Scientist: The surface this minibinder covers on bacterial CDP-paratose 2-epimerase takes in a strand near the start of the target's chain, an arginine-rich helical face and a loop near its end.

The target sequence is MDSLTFYRAGGSHHLVALQRFPLPPPEVFPLFADASNLEPMTPGWLRFRIRTEMPIFMGAGTLIEYRLRLWGVPVRWKTLIAKWDPPRSFVDEQIRGPYAEWVHVHTFTEKDGGTLMEDHVRYRLPLGWAGRLAHPVVRDRLRRIFLHRRAVVADLLEPGGRQAGVSLGPEAR

The starting binder, 68 residues long, is NLPDIDEEELLKLIEKYKDKIKKKIKKKKPKGPVEVELYEVYNEDDKDYLVLYLKSKDKDFDVQIRLD

The two are predicted to dock like this:
């Protein structure tokens, strides 16, 4: 079943999103290898835009710059593709942006002829104690972003055809 | 402990907290059977929470329970 998990470990916050597809990893991975797909995967309120001149050649060492809005404030974000291992995984890291730390590991594992996709983000907020107080708001924002991403990715790979979840059945009786 | 529960463990949690979950679902007044589309777990202030993202015939909604 698909899931989203937030926890804290080692002084960092962690987000793990699990999403399943009936397609094998070589058919799923290319969606994420095309930088032009990043903008549709984000909610409109984020005003996410790629600033790096297209086309972008994806691989280890690739730098990508973005612009987005946080509470109406424009923010620049620069990331590095730190590892590139198609069709199994890649890693992007923040070089400069709104977090004190942001490392995003993407993993695509073959399961029963399909794919289990894992997004594992390790992140820290700037500003020490003020960052700790702001975390529930940041968590809510990340939740909304990853739920939007889940919906868009599912639609792109399987238009109108998500697998049914676990039934709670008529014991609502 | 928290970060990685499988479907079997999720079903055990739903059974353990079924009365709380049923009450919260009834407040949403969904029509027909309810399915869990995905779940979320998180920790805040040393308390664990489960969120069920639910789908019924007429609406999508979520319910949240504290696990402790």
């Amino acid at each position: 079943m698909d899931s989203l998990t937030f926890y804290r470990a080692g002084g960092s916050h962690h987000l793990v999103a699990l999403q399943r597809f009936p397609l094998p990893p070589p058919e799923v991975f290319p969606l994420f290898a095309d930088a032009s797909n990043l903008e549709p995967m984000t909610p409109g309120w984020l005003r996410f835009r790629i600033r790096t001149e297209m086309p972008i050649f994806m691989g280890a060492g690739t730098l990508i710059e973005y612009r987005l809005r946080l509470w109406g404030v424009p923010v620049r974000w620069k990331t590095l593709i730190a590892k590139w291992d198609p069709p199994r995984s890649f890693v992007d890291e923040q070089i400069r942006g709104p977090y004190a730390e942001w490392v995003h590991v993407h993993t695509f594992t073959e399961k029963d002829g399909g794919t289990l996709m894992e997004d594992h983000v390790r992140y820290r907020l700037p500003l020490g104690w003020a960052g700790r107080l702001a975390h529930p708001v940041v968590r809510d924002r990340l939740r909304r972003i990853f739920l939007h991403r889940r919906a868009v990715v599912a639609d792109l790979l399987e238009p109108g055809g998500r697998q049914a979840g676990v039934s709670l059945g008529p014991e609502a009786r | 402990n928290l970060p990685d529960i499988d479907e079997e463990e999720l079903l055990k949690l739903i059974e353990k907290y079924k009365d709380k979950i049923k009450k919260k679902i009834k407040k949403k007044k969904p029509k027909g059977p309810v399915e869990v589309e995905l779940y979320e777990v998180y920790n805040e202030d040393d308390k664990d929470y489960l969120v069920l993202y639910l789908k019924s015939k007429d609406k999508d909604f979520d319910v949240q329970i504290r696990l402790d």

How do they meet?

Colleague: Every structure and outcome here is computed, not measured. The binder's first strand forms backbone hydrogen bonds with target Asp2, Leu4, Phe6 and Val166, while its glutamates reach target Arg139, Arg143 and Arg150. The binder's first helix rests against target Met1, Val166 and Leu168. Each trial changes the parent, meaning the best binder so far, and is compared with it.

Scientist: Does changing glutamate 35 to alanine and glutamate 40 to alanine cost us anything in binding?

Colleague: Yes, predicted binding falls sharply, so the parent stays. Binder Glu35 lies against target Ser167, and binder Glu40 lies across target Leu4 and Phe6 while forming a salt bridge with Arg143. Alanine has neither that reach nor that charge. The variant has no reliable placement, and either change could be responsible.

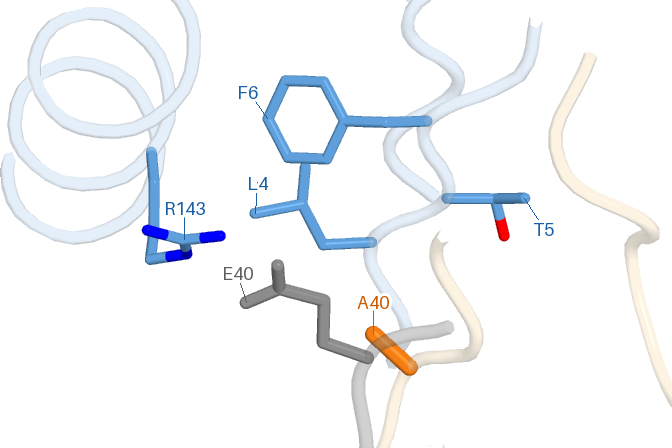
Binder glutamate 40 (gray) to alanine (orange), overlaid on the parent's pose, with target Leu4, Thr5, Phe6 and Arg143 in blue. These views use one predicted model apiece and draw its polar contacts as dashes; the text counts only contacts that most of the models share.

Scientist: Would leucine 2 to glycine with glutamate 40 to glutamine tighten or loosen the grip?

Colleague: Loosen it greatly, the prediction says, leaving no trustworthy bound structure. Binder Leu2 only grazes target Thr5. Glutamine keeps glutamate's length but lacks the charge that pairs with target Arg143, a plausible cause that this trial doesn't isolate.

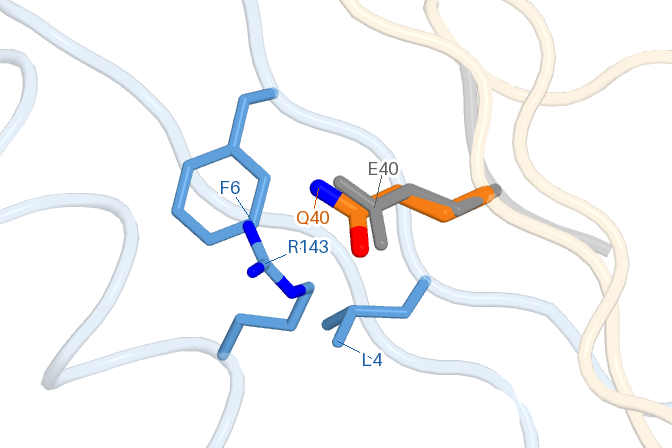
Binder glutamate 40 to glutamine, beside target Leu4, Phe6 and Arg143.

Scientist: Does proline 3 to lysine with leucine 38 to glycine compromise binding relative to the parent?

Colleague: Yes, severely in the model, which cannot place the variant with confidence. In the parent, Pro3 touches target Tyr7, and Leu38 fits against target Asp2 and Arg150. Glycine removes that leucine side chain and tends to destabilize strands, though losing the proline may also matter.

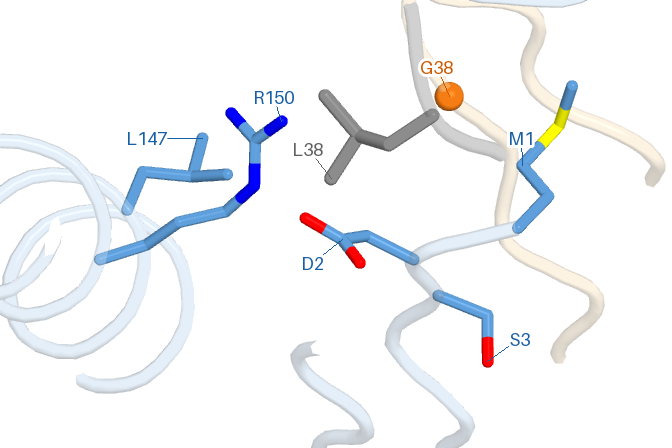
Binder leucine 38 to glycine, overlaid on the parent's pose, near target Asp2, Leu147 and Arg150.

Scientist: Does lysine 22 to tyrosine improve recognition of the target?

Colleague: Yes, predicted recognition improves, and this becomes the parent. Lys22, on the binder's first helix, only brushes target Glu171 and Arg173, whereas tyrosine settles against target Ala172. Its ring probably offers a better packing surface. Elsewhere, binder Leu11 gains contact with target Val166 and binder Glu35 bonds to target Gly165, while binder Pro3 leaves target Tyr7 and binder Glu37 loses its salt bridge to target Arg150.

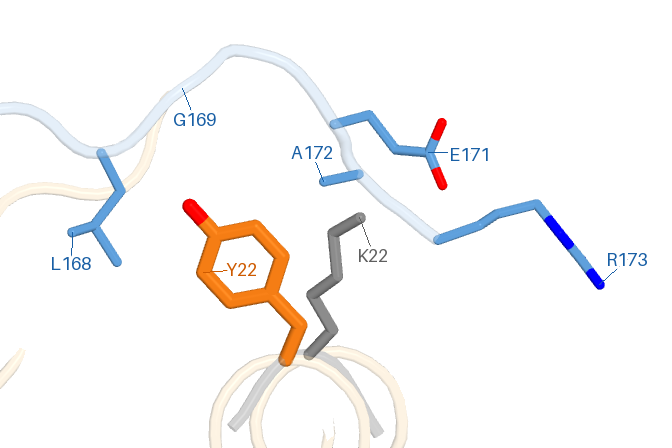
Binder lysine 22 to tyrosine, beside target Leu168, Glu171, Ala172 and Arg173.

Scientist: Is there a binding cost to changing glutamate 40 to asparagine?

Colleague: Yes, a large predicted one, with no dependable pose. This change comes alone, so it implicates binder Glu40 directly. Asparagine is shorter and neutral, so it presumably covers target Leu4 and Phe6 less well, and it cannot form the salt bridge to target Arg143.

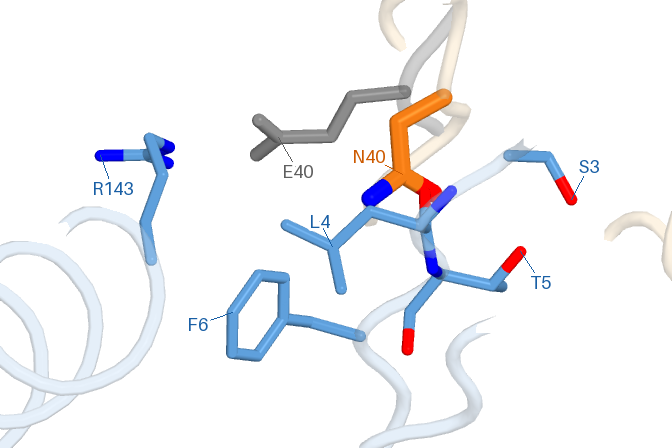
Binder glutamate 40 to asparagine, overlaid on the parent's pose, with target Leu4, Phe6 and Arg143.

Scientist: Would proline 3 to glycine with glutamate 35 to phenylalanine tighten or loosen the grip?

Colleague: Tighten it, as modelled, and both changes carry forward. Binder Pro3 only skims target Thr5, whereas the glycine's backbone hydrogen bonds to target Ser3. Binder Phe35 gives up glutamate's bond to the backbone of target Gly165 but spreads along the target loop from Ala164 to Ser167. Binder Glu37 also regains its bridge to target Arg150. A broad ring may suit those small loop residues, though either change could supply the gain.

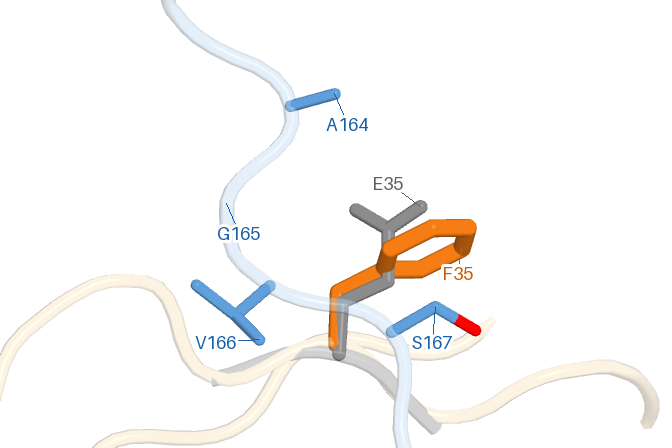
Binder glutamate 35 to phenylalanine, with target Ala164, Gly165, Val166 and Ser167.

Scientist: Does valine 34 to alanine with leucine 38 to glutamine compromise binding?

Colleague: Yes, expected binding is far worse, and the pose is unresolved. Binder Val34 bonds to target Leu168 through its backbone, which alanine could also do. Binder Leu38 sits among target Asp2, Leu147 and Arg150, where polar glutamine may pack poorly, but the two effects aren't separated.

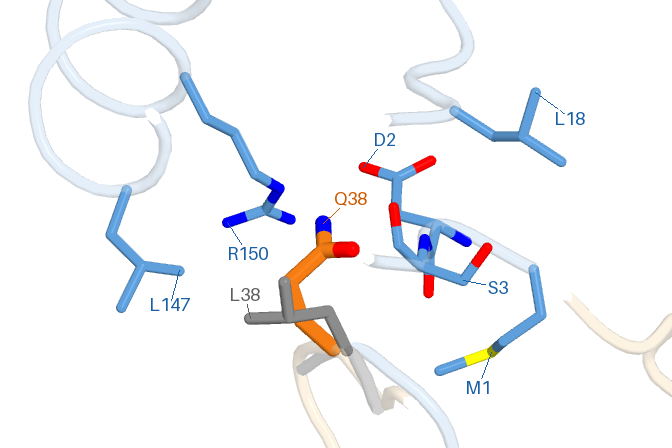
Binder leucine 38 to glutamine, overlaid on the parent's pose, near target Asp2, Leu147 and Arg150.

Scientist: Does isoleucine 25 to leucine with tyrosine 39 to glutamine improve recognition?

Colleague: No, computed recognition worsens drastically, with no convincing placement. Binder Ile25 meets target Ala172. Binder Tyr39 covers target Met1 and Ser3, and its backbone pairs with target Asp2 and Leu4. Losing the ring might unsettle that pairing, though the reshaped helix side chain could contribute.

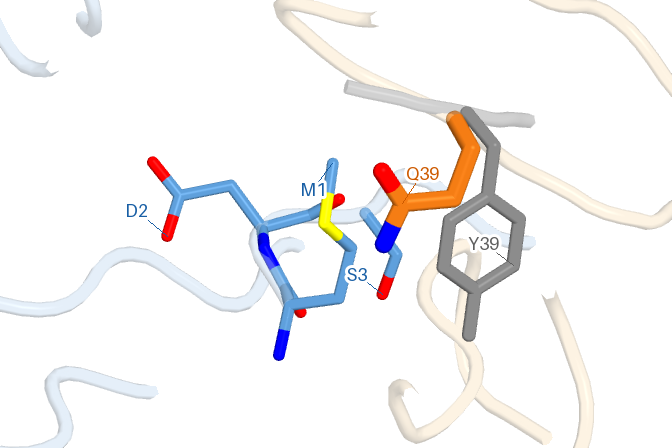
Binder tyrosine 39 to glutamine, overlaid on the parent's pose, with target Met1, Asp2 and Ser3.

Scientist: Do glutamate 7 to aspartate and glutamate 37 to aspartate cost us anything?

Colleague: No, predicted binding holds about level, so the parent stays. Binder Asp7 keeps contact with target Val166 but loses Met1. Binder Asp37 gives up packing against target Arg150, yet keeps that salt bridge, adds a backbone hydrogen bond there and bridges to target Arg162. These gains and losses may offset each other.

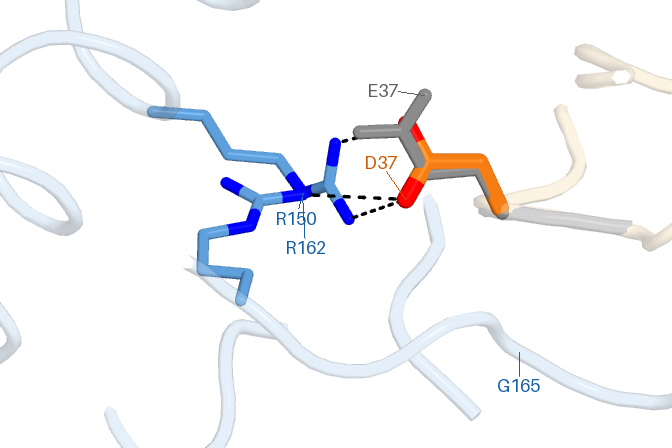
Binder glutamate 37 to aspartate, beside target Arg150, Arg162 and Gly165.

Scientist: Would aspartate 4 to leucine with glutamate 40 to tyrosine tighten or loosen the grip?

Colleague: Loosen it considerably, and the model finds no reliable pose. Binder Asp4 touches target Leu18 and pairs with target Arg20, while binder Glu40 pairs with target Arg143. Neither replacement is charged. Losing the glutamate is the likelier cause, given the asparagine result, but that is an inference.

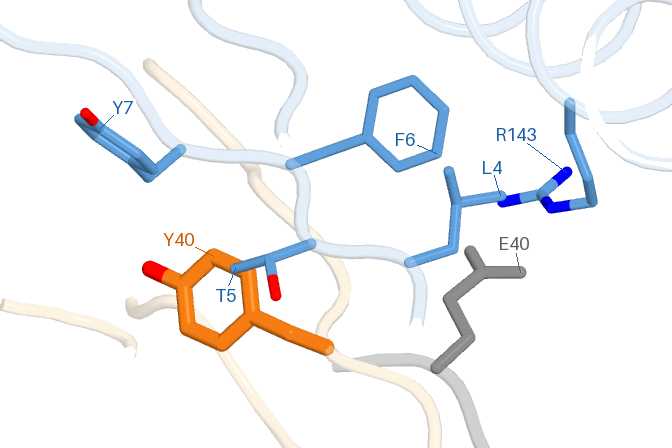
Binder glutamate 40 to tyrosine, overlaid on the parent's pose, with target Leu4, Phe6 and Arg143.

Scientist: Does aspartate 4 to valine with proline 33 to aspartate compromise binding?

Colleague: No, it's a predicted improvement, and the new parent has both. Binder Val4 trades aspartate's contacts with target Leu18 and Arg20 for packing against target Thr5 and Val16, whose methyl groups should suit it. Binder Asp33 forms a salt bridge with target Arg173, which proline hardly reaches. Binder Asn1 also bonds to the backbone of target Arg8, while binder Gly3 loses its bond to target Ser3 and binder Leu38 leaves target Leu147. Neither change can take sole credit.

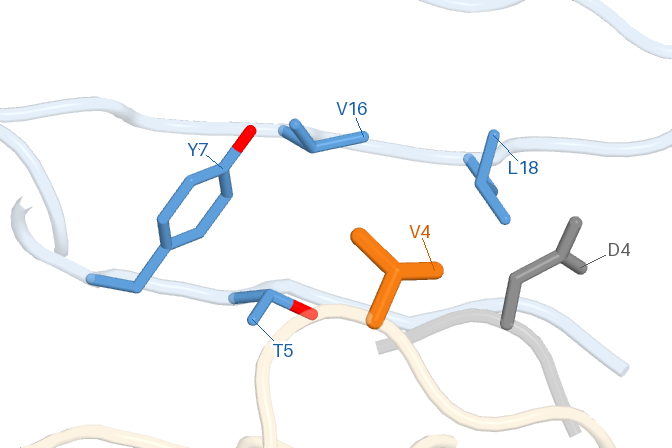
Binder aspartate 4 to valine, the old binder overlaid on the new pose, with target Thr5, Tyr7, Val16 and Leu18.

Scientist: Does glutamate 37 to asparagine confer better recognition?

Colleague: No, modelled recognition is about the same, and the parent stands. Binder Glu37's salt bridges to target Arg150 and Arg162 give way to hydrogen bonds with target Arg150 and Gly165. Charge therefore seems dispensable here when other polar contacts replace it.

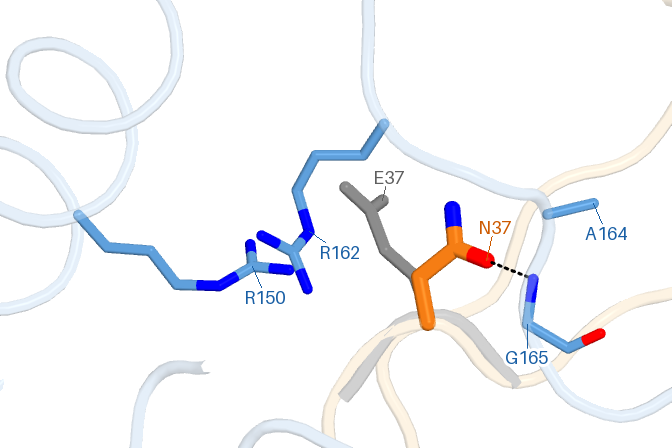
Binder glutamate 37 to asparagine, beside target Arg150, Arg162 and Gly165.

Scientist: Do valine 4 to asparagine and glutamate 37 to tyrosine cost us any binding?

Colleague: Yes, predicted binding drops. Binder Asn4 still lies against target Thr5 and Val16, adding a hydrogen bond to the threonine. Binder Tyr37 leans on target Arg150, with neither glutamate's salt bridges nor asparagine's hydrogen bonds, and binder Phe35 slips off target Ala164. The unreplaced polar contacts may explain it, though the tyrosine isn't tested alone.

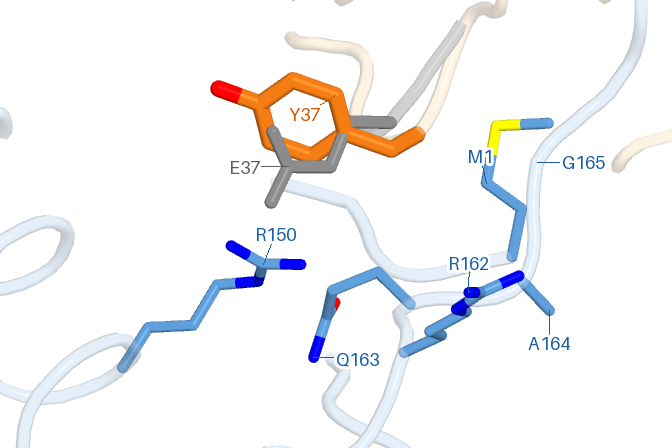
Binder glutamate 37 to tyrosine, near target Arg150, Arg162, Ala164 and Gly165.

Scientist: Would glycine 32 to aspartate with valine 41 to isoleucine tighten or loosen the grip?

Colleague: Neither, by the prediction, so the parent stays. Binder Asp32 turns a faint contact with target Arg173 into a salt bridge. Binder Ile41 keeps valine's backbone bonds to target Leu4 and Phe6 and adds packing against Thr5. Perhaps offsetting this, binder Glu7 loses target Met1 and Val166, and binder Lys26 loses its bond to target Glu171.

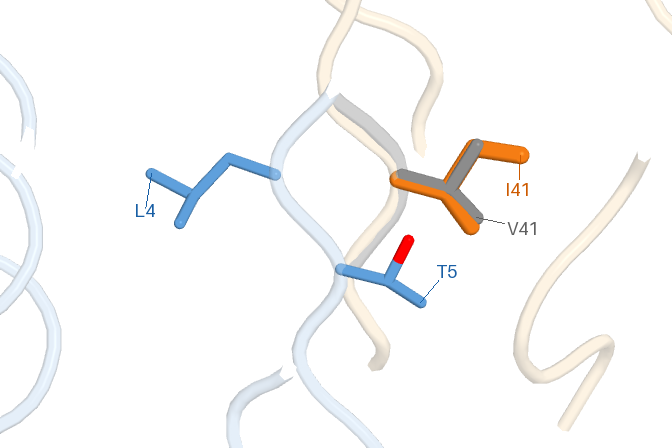
Binder valine 41 to isoleucine, beside target Leu4 and Thr5.

Scientist: Does valine 41 to methionine compromise binding?

Colleague: Yes, computed binding is weaker. The backbone bonds to target Leu4 and Phe6 survive at that position, but binder Asn43 loses its own to target Phe6, binder Val4 leaves target Thr5, and binder Glu7 leaves target Met1. Valine and isoleucine branch close to the backbone and favor strands, so flexible methionine may support the pairing less well.

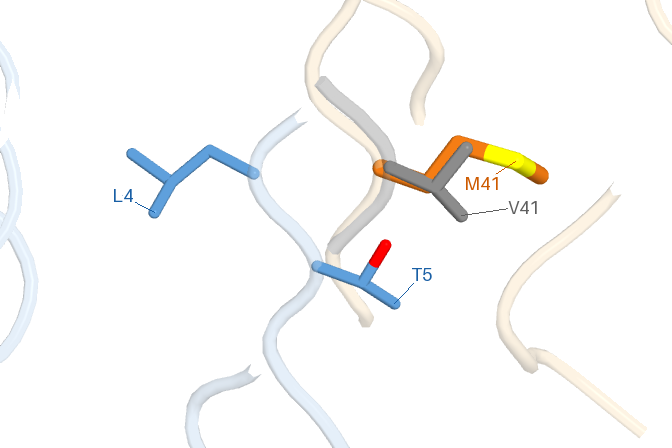
Binder valine 41 to methionine, beside target Leu4 and Thr5.

Scientist: Does proline 30 to leucine improve recognition?

Colleague: No, expected recognition is essentially unaffected, and the change isn't kept. Either residue in this binder loop only grazes target Arg173. Binder Lys26 loses its bond to target Glu171 without evident cost.

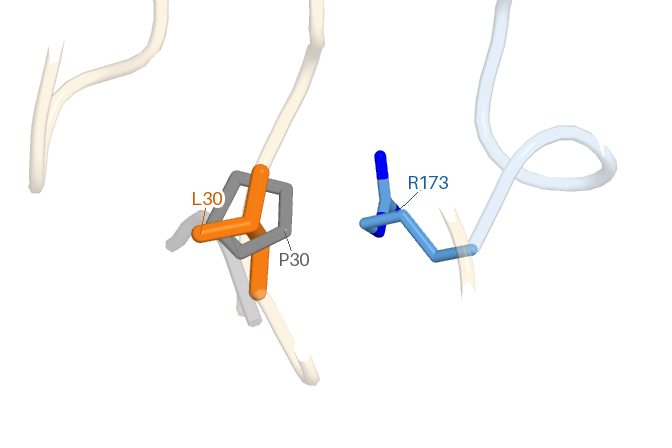
Binder proline 30 to leucine, near target Arg173.

Scientist: Does valine 4 to tyrosine with leucine 38 to glycine cost us anything?

Colleague: Yes, the predicted loss is large. Binder Tyr4 meets target Leu18 in place of Thr5 and Val16. Binder Gly38 scarcely reaches target Met1 and Asp2, losing leucine's packing against target Arg150, and binder Glu37 loses its bridge to that arginine. New hydrogen bonds to target Gly165 and His135 apparently don't compensate. Every trial replacing binder Leu38 fares far worse, though always alongside another change.

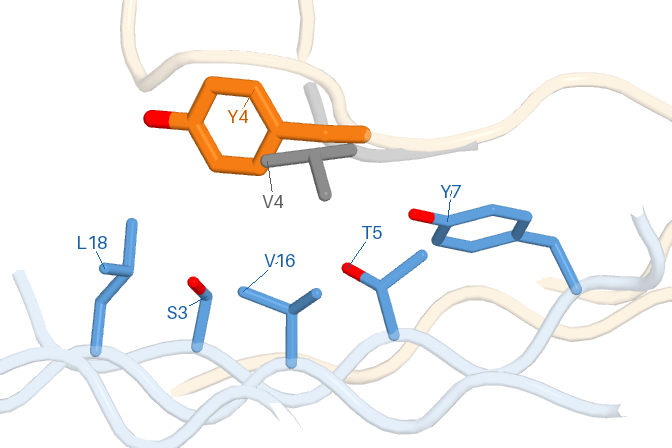
Binder valine 4 to tyrosine, with target Thr5, Tyr7, Val16 and Leu18.

Scientist: Which design is best overall?

Colleague: The one carrying proline 3 to glycine, aspartate 4 to valine, lysine 22 to tyrosine, proline 33 to aspartate and glutamate 35 to phenylalanine. It is predicted to bind far better than the start, with a confidently modelled interface.

Its sequence is NLGVIDEEELLKLIEKYKDKIYKKIKKKKPKGDVFVELYEVYNEDDKDYLVLYLKSKDKDFDVQIRLD

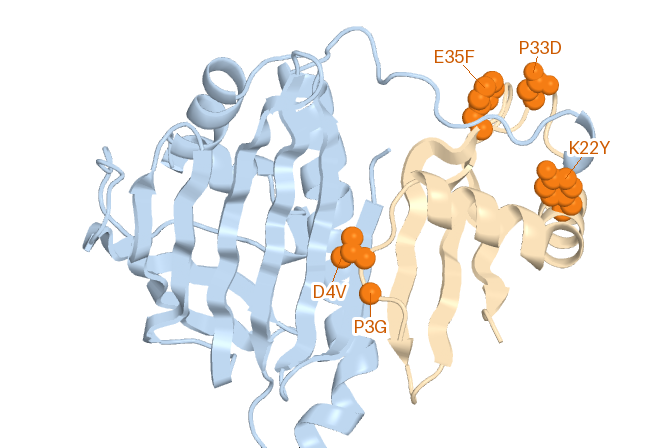
The whole final complex, with the target pale blue, the binder pale orange and side chains that differ from the start as orange spheres.

Scientist: So what does this target want from a binder?

Colleague: The predictions favor a binder strand whose backbone pairs with target Asp2, Leu4 and Phe6 at one end and Val166 at the other. Its clearest side-chain need is binder Glu40, long enough to cover target Leu4 and Phe6 and charged to meet Arg143. They also favor valine or isoleucine at binder position 41 and, with less certainty, leucine at 38 and tyrosine at 39. At binder position 37, facing target Arg150, glutamate, aspartate and asparagine all serve.

Around that strand, they favor binder Tyr22 against target Ala172. Paired changes also support binder Phe35 along the target loop, Gly3 by target Ser3, Val4 against target Thr5 and Val16, and Asp33 opposite target Arg173. In the binder, they argue against neutral replacements at 40 and methionine at 41, and more tentatively against glycine or glutamine at 38, glutamine at 39 and tyrosine at 37.